# A helical minibinder for the ribonuclease P protein

A phenylalanine on a short helix, flanked by a hydrophobic strand surface and a lysine-rich loop, marks this site on the protein component of ribonuclease P from Moraxellaceae. Every structure and outcome here comes from computational prediction, and none is confirmed by experiment.

Target sequence: MTSFAFQPECRLLTTADFKAVFDHAMYKVHQSGFLVLAIKRNAESSQSRIGIVVAKRKIKRAHERNRFKRLTRESFRLHQQQLPALDIIVMAKQGADHIDNPQLHQELQNAWRMLHTRVKKQQLIQQPISPPVM

Starting binder, 72 residues: SRRERRILERLLRAFGRAIVAGMDLLDNFPGELSPEEREFLERRFDRAVHDYERAMRRLKRVEEEEEEEEEQ

Predicted starting complex, target first:
Amino acid sequence: MTSFAFQPECRLLTTADFKAVFDHAMYKVHQSGFLVLAIKRNAESSQSRIGIVVAKRKIKRAHERNRFKRLTRESFRLHQQQLPALDIIVMAKQGADHIDNPQLHQELQNAWRMLHTRVKKQQLIQQPISPPVM
Amino acid sequence: SRRERRILERLLRAFGRAIVAGMDLLDNFPGELSPEEREFLERRFDRAVHDYERAMRRLKRVEEEEEEEEEQ
């Protein structure tokens, strides 16, 4: 039995959000099983959101597409609080269905870490001139 | 090259918009599509996703080549 009372829900992108990420993708992370695209969210304290694109051409069997989506959402949910506020698209690559669960989890974890690092690096470059809040 | 980067970036935006258009039609008009229309849109969606990934892989190679040239 799973508790649903206070589980953080996975935040999903709308169609308009997908458009914004594809049009303006600032962060691109390549892994063997997928490509990650992301942009910063406009709202200051917003949580990250995720959209998952799995073409039938890339993963032919429905249960494998569902496995990819499930593992991706699970990994995102576990790492969401450690991510800056991003709108994220994860796109499956050819062969993703041949990657087993431990390896896919590792690749997803690598991707979240790389996103965090790249956003932090960009913030340092674009840091505004304002006094720090002490 | 810079020309190749510009072309790839334009292509990625076009392919991305094709992906979104396919998602919009497949998700927001499910009862209005015949089985044949749905299959056609799904094939176009799959093609757009494929083209996007292929262009992105080429862009990655171009970016890596530019980084190598800068290191010399």
């Amino acid at each position: 039995m799973t508790s649903f009372a206070f589980q953080p829900e996975c935040r999903l992108l709308t169609t308009a959000d997908f458009k914004a990420v594809f049009d303006h993708a600032m962060y691109k992370v390549h892994q063997s099983g997928f490509l990650v695209l992301a942009i910063k969210r406009n709202a200051e304290s917003s949580q990250s959101r995720i959209g998952i694109v799995v073409a039938k051409r890339k993963i032919k069997r429905a249960h494998e597409r569902n496995r990819f989506k499930r593992l991706t959402r699970e990994s995102f949910r576990l790492h969401q609080q450690q991510l800056p506020a991003l709108d994220i698209i994860v796109m499956a690559k050819q062969g993703a269905d041949h990657i087993d669960n431990p390896q896919l989890h590792q690749e997803l974890q690598n991707a979240w870490r790389m996103l965090h690092t790249r956003v932090k690096k960009q913030q340092l470059i674009q840091q505004p001139i304002s006094p720090p809040v002490m | 090259s810079r020309r190749e980067r510009r072309i790839l970036e334009r292509l990625l935006r076009a392919f991305g918009r094709a992906i979104v258009a396919g998602m919009d039609l497949l998700d927001n008009f499910p009862g209005e599509l015949s089985p044949e229309e749905r299959e056609f849109l799904e094939r176009r969606f799959d093609r757009a996703v494929h083209d996007y990934e292929r262009a992105m892989r080429r862009l990655k190679r171009v970016e890596e080549e530019e980084e190598e040239e800068e290191e010399q």

In the starting model, the binder's first helix lays I19, V20 and M23 against the patch formed by target F18 and F22. Its second helix runs past the target's strands and basic loop, contributing F45, V49, Y52 and M56, while binder E42, E53 and E63 pair with target K56, K58 and K28, respectively.

Each candidate is compared with the parent, meaning the best design up to that point.

## Candidate 1: E53F

E53F is predicted to be severely damaging. In the parent, this second-helix glutamate forms a salt bridge with target K58 and rests against K93. Phenylalanine cannot keep the charge pair, which may contribute, but the candidate has no reliable placement on the target from which to read the ring's contacts.

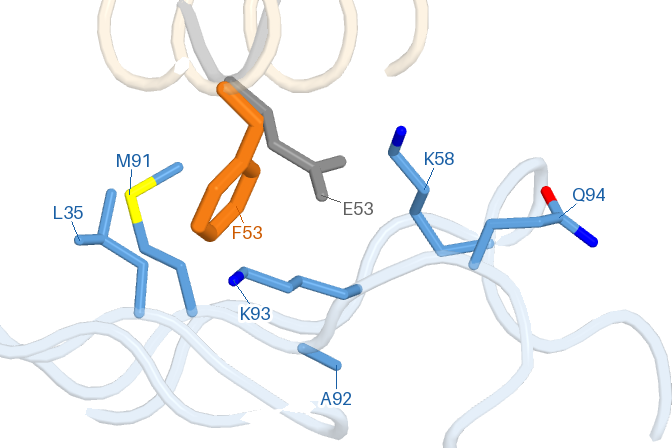
E53F is overlaid on the parent's pose near target L35, K58, M91 and K93, with the old side chain gray, the new one orange and target residues blue. Each close-up shows one of several predicted models, with close polar atoms joined by dashes; only those that persist from model to model count as bonds in the text.

## Candidate 2: M23F

M23F comes out far behind in the prediction. Methionine and phenylalanine both lie against target F18 from the first helix, and binder D24 even gains a hydrogen bond to target T15. The contacts do not explain the loss, though a rigid ring may fit less comfortably than a flexible chain.

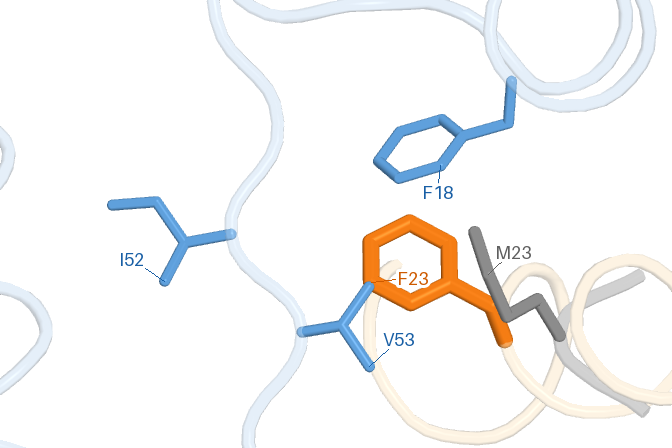
M23F is shown with target F18, I52 and V53.

## Candidate 3: G16L

G16L is markedly inferior by the score. The first-helix glycine only grazes target F22, and with leucine the complex cannot be modelled with confidence. The missing side chain probably lets the helix sit close to the target ring, leaving little room for leucine.

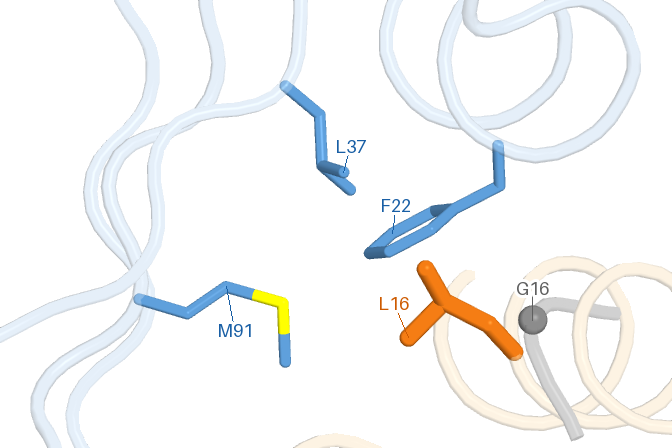
G16L is superimposed on the parent's pose beside target F22, L37 and M91.

## Candidate 4: E53R

The prediction puts E53R a long way behind the parent. Arginine replaces the acidic partner of target K58 with a positive charge, close to target K93 as well. No dependable binding arrangement emerges, and repulsion from those lysines is a plausible cause.

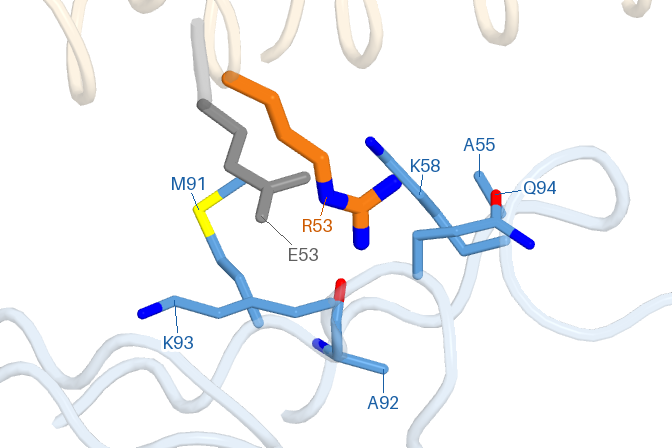
E53R is placed on the parent's pose among target residues including K58, M91 and K93.

## Candidate 5: E42P

E42P is predicted to be damaging. The second-helix glutamate pairs with target K56, whereas proline makes no consistent contact. Binder D46 now leans on K56, apparently without making up for the salt bridge. Proline may also strain the helix.

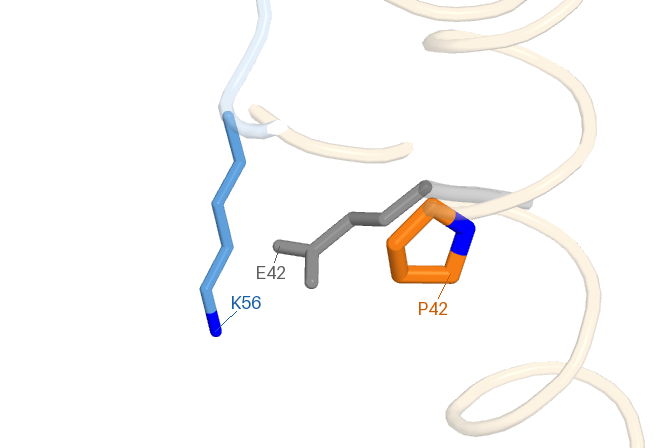
E42P is shown next to target K56.

## Candidate 6: E53K

By the score, E53K is greatly inferior. The salt bridge to target K58 is no longer possible, and the binder's position becomes uncertain. Together with the arginine result, this suggests that a positive side chain is unwelcome between target K58 and K93.

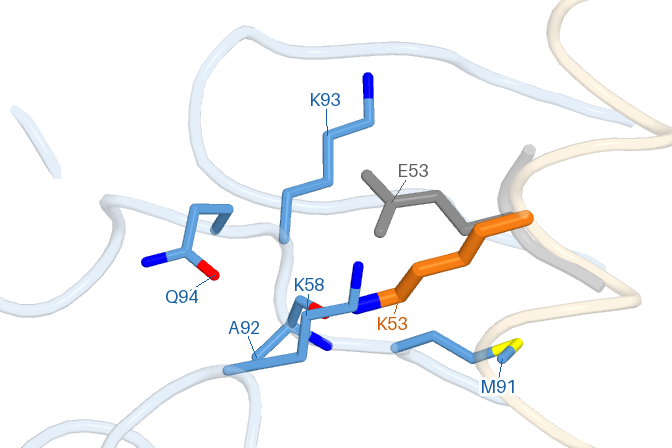
E53K is overlaid on the parent's pose near target K58, M91, A92 and K93.

## Candidate 7: G16P

G16P is predicted to do heavy damage. Glycine's light contact with target F22 gives way to a model with no trustworthy placement. Like leucine, proline adds bulk where space seems scarce, and it also removes a backbone hydrogen bond donor within the first helix.

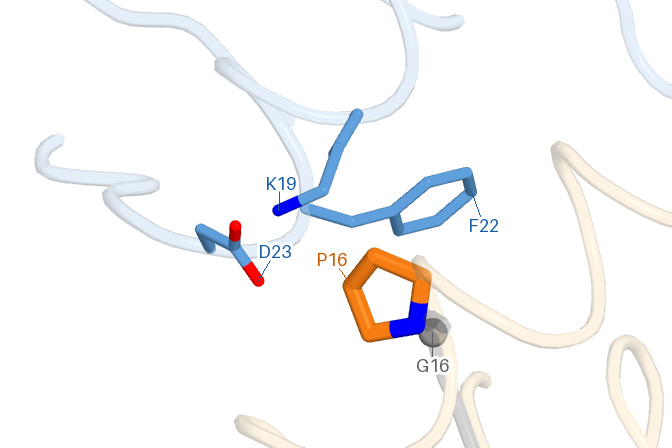
G16P is set on the parent's pose beside target K19, F22 and D23.

## Candidate 8: V20Y

V20Y falls far behind in the prediction. Valine on the first helix nestles among target F18, K19 and F22. With tyrosine, the binder adopts a different pose in which this position has no lasting contact. The ring is probably too large for the niche that valine fills.

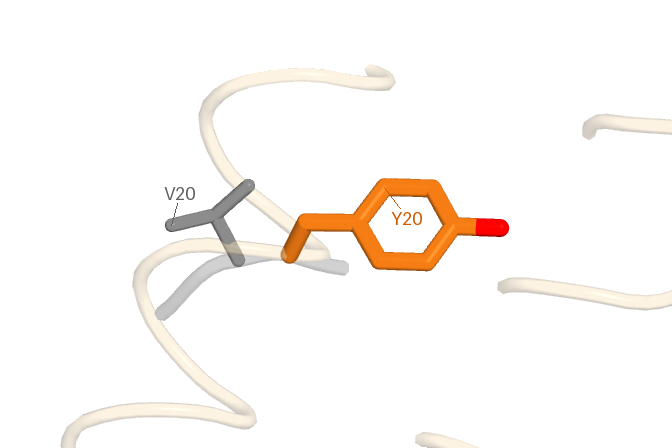
V20Y is shown with the parent binder superimposed on the new pose, and no target residue is near enough to draw.

## Candidate 9: D46H

D46H is inferior by the score. The second-helix aspartate hydrogen-bonds to the backbone of target K56 and lies against R57. Histidine touches target A55, R57 and K58 but lacks that hydrogen bond.

The surroundings shift too: target R57 loses its contact with binder H50, forms a salt bridge with binder E39 and meets the like-charged binder R43. The added contacts seem a poor trade for a short acid anchored to the loop backbone.

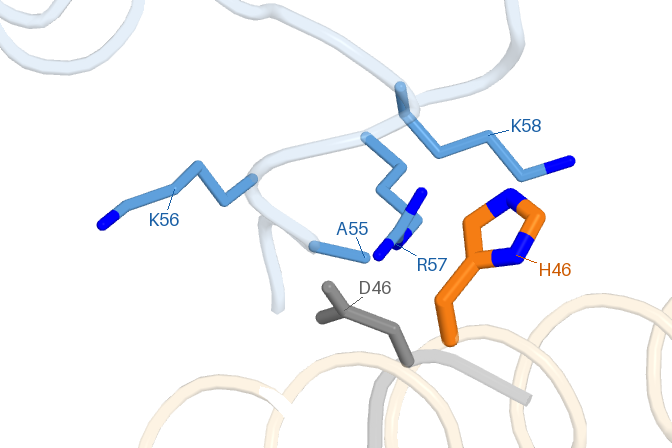
D46H is shown with target A55, K56, R57 and K58.

## Candidate 10: D24N

D24N is predicted to be tolerated, scoring about level with the parent. Aspartate on the first helix rests on target T15, while the similarly sized asparagine only brushes it. Neither the charge nor this contact appears to matter much. The change is not carried forward.

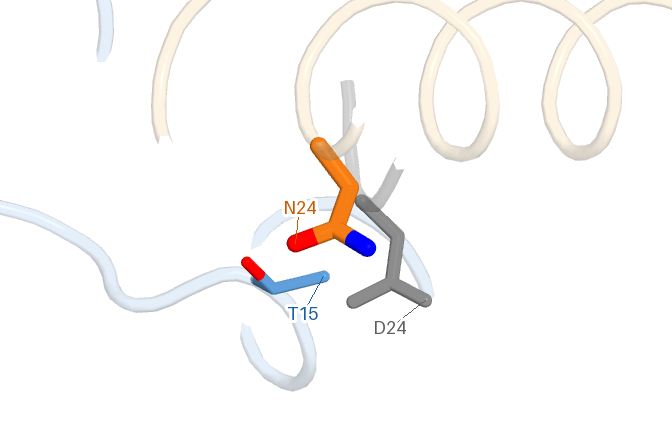
D24N is shown beside target T15.

## Candidate 11: I19F

I19F proves strongly damaging in the prediction. Isoleucine on the first helix sits against target F22, and with phenylalanine the binder finds no well-defined position. A larger, flat side chain may crowd this closely fitted surface.

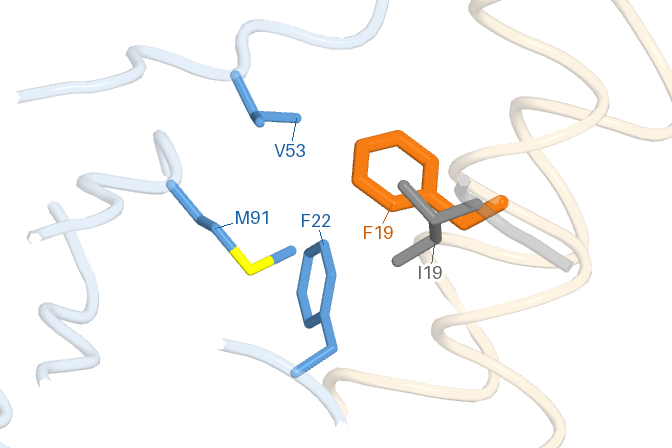
I19F is overlaid on the parent's pose near target F22, V53 and M91.

## Candidate 12: E42M

E42M comes out behind in the prediction. As with proline, the salt bridge to target K56 disappears, the new residue makes no stable contact, and binder D46 settles against K56. Since methionine suits a helix well, the lost charge pair is the likelier explanation for both results.

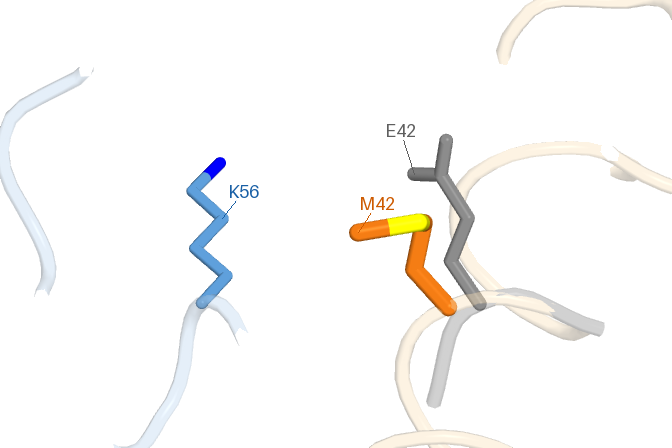
E42M is shown next to target K56.

## Candidate 13: R43N

R43N is predicted to be advantageous, and this candidate becomes the parent. Neither arginine nor asparagine at this second-helix position touches the target consistently, but binder D46 gains a contact with target K56. The benefit therefore looks indirect: removing a positive charge may ease the approach to the basic loop. The new contact alone is unlikely to explain it, because both changes at position 42 produce it too.

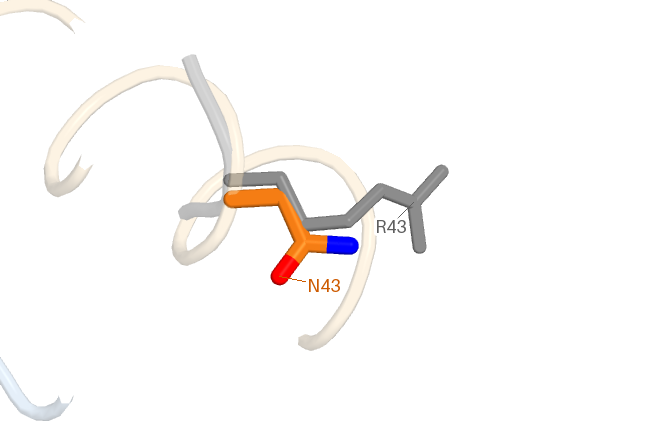
R43N is shown with no target residue close enough to draw.

## Candidate 14: E63A

E63A is far inferior by the score to the new parent. This glutamate, late in the second helix, forms a salt bridge with target K28. Alanine has neither the reach nor the charge for it, and the modelled complex becomes unreliable. The pair may secure this end of the interface.

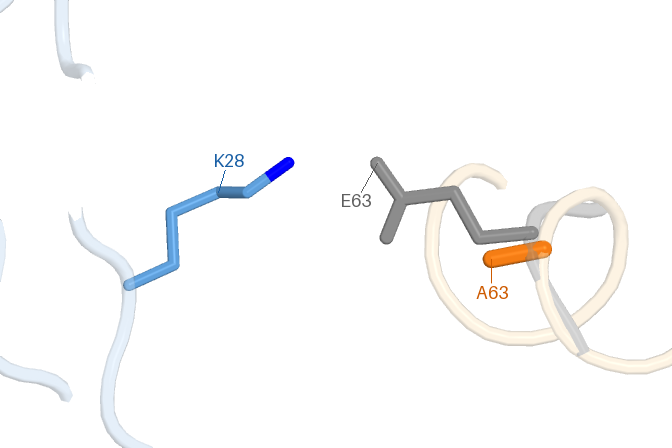
E63A is placed on the parent's pose beside target K28.

## Candidate 15: E53F

E53F, now made on the parent carrying R43N, comes out ahead in the prediction and is carried forward. The salt bridge to target K58 is lost, as is a hydrogen bond from binder D46 to the backbone of target R57. In exchange, the ring fits against target L35, M91 and A92 as well as K58 and K93, whose long side chains offer nonpolar surface.

That wider hydrophobic contact plausibly accounts for the gain. Yet the same change fares very badly in candidate 1, which differs only at position 43. With arginine there, the binder may be unable to spare an acid near the basic loop, although the contacts do not establish this.

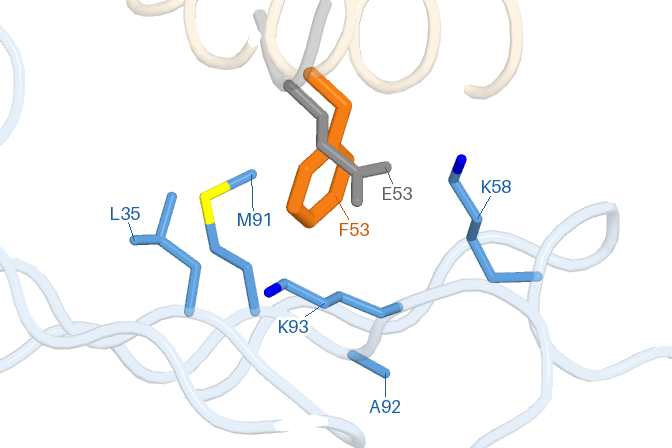
E53F is shown with target L35, K58, M91, A92 and K93.

## Candidate 16: D46E

D46E is predicted to be highly damaging, and the parent stands. Here the aspartate hydrogen-bonds to the backbone of target K56, rests on R57 and forms a salt bridge with it. Glutamate keeps the charge but is one carbon longer, and no credible pose results. With histidine also behind, the position seems to need aspartate's particular reach.

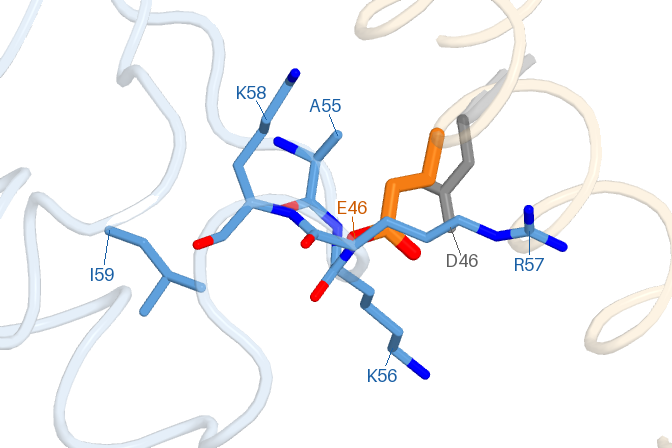
D46E is overlaid on the parent's pose along target residues A55 to I59.

## The resulting design

The best design carries R43N+E53F. It is far superior to the start by the score, and its interface is predicted with confidence.

Final sequence: SRRERRILERLLRAFGRAIVAGMDLLDNFPGELSPEEREFLENRFDRAVHDYFRAMRRLKRVEEEEEEEEEQ

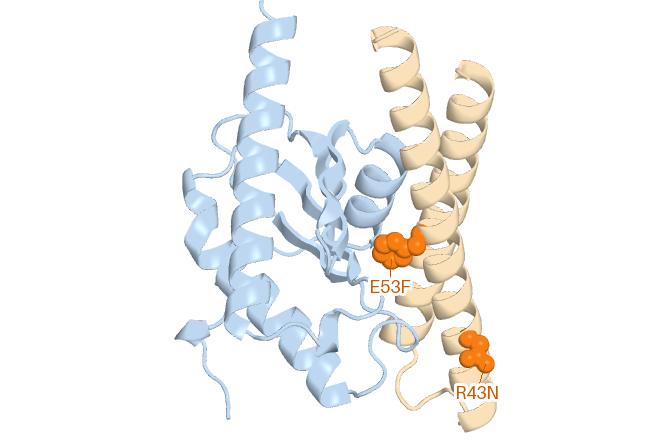
The whole final complex shows the target in pale blue, the binder in pale orange and the side chains that differ from the start as orange spheres.

## What the target wants

Around target F18 and F22, the predictions favor a close fit: glycine at binder position 16 and the aliphatic I19, V20 and M23. Aromatic replacements at those aliphatic positions, and leucine or proline at 16, are best avoided.

The modelled interface places its aromatics on the second helix, with F45 against target V53 and A55, Y52 against F22, L37 and M91, and F53 against L35 and M91. Only F53 is tested among these, and it is favored only alongside N43.

Along the basic rim, the predictions favor binder E42 for target K56, E63 for K28, and specifically aspartate at 46 for the K56 backbone and R57. Binder position 24 also accepts asparagine. Positive charge is disfavored at binder position 53 and apparently at 43, even though the residue at 43 makes no steady contact of its own.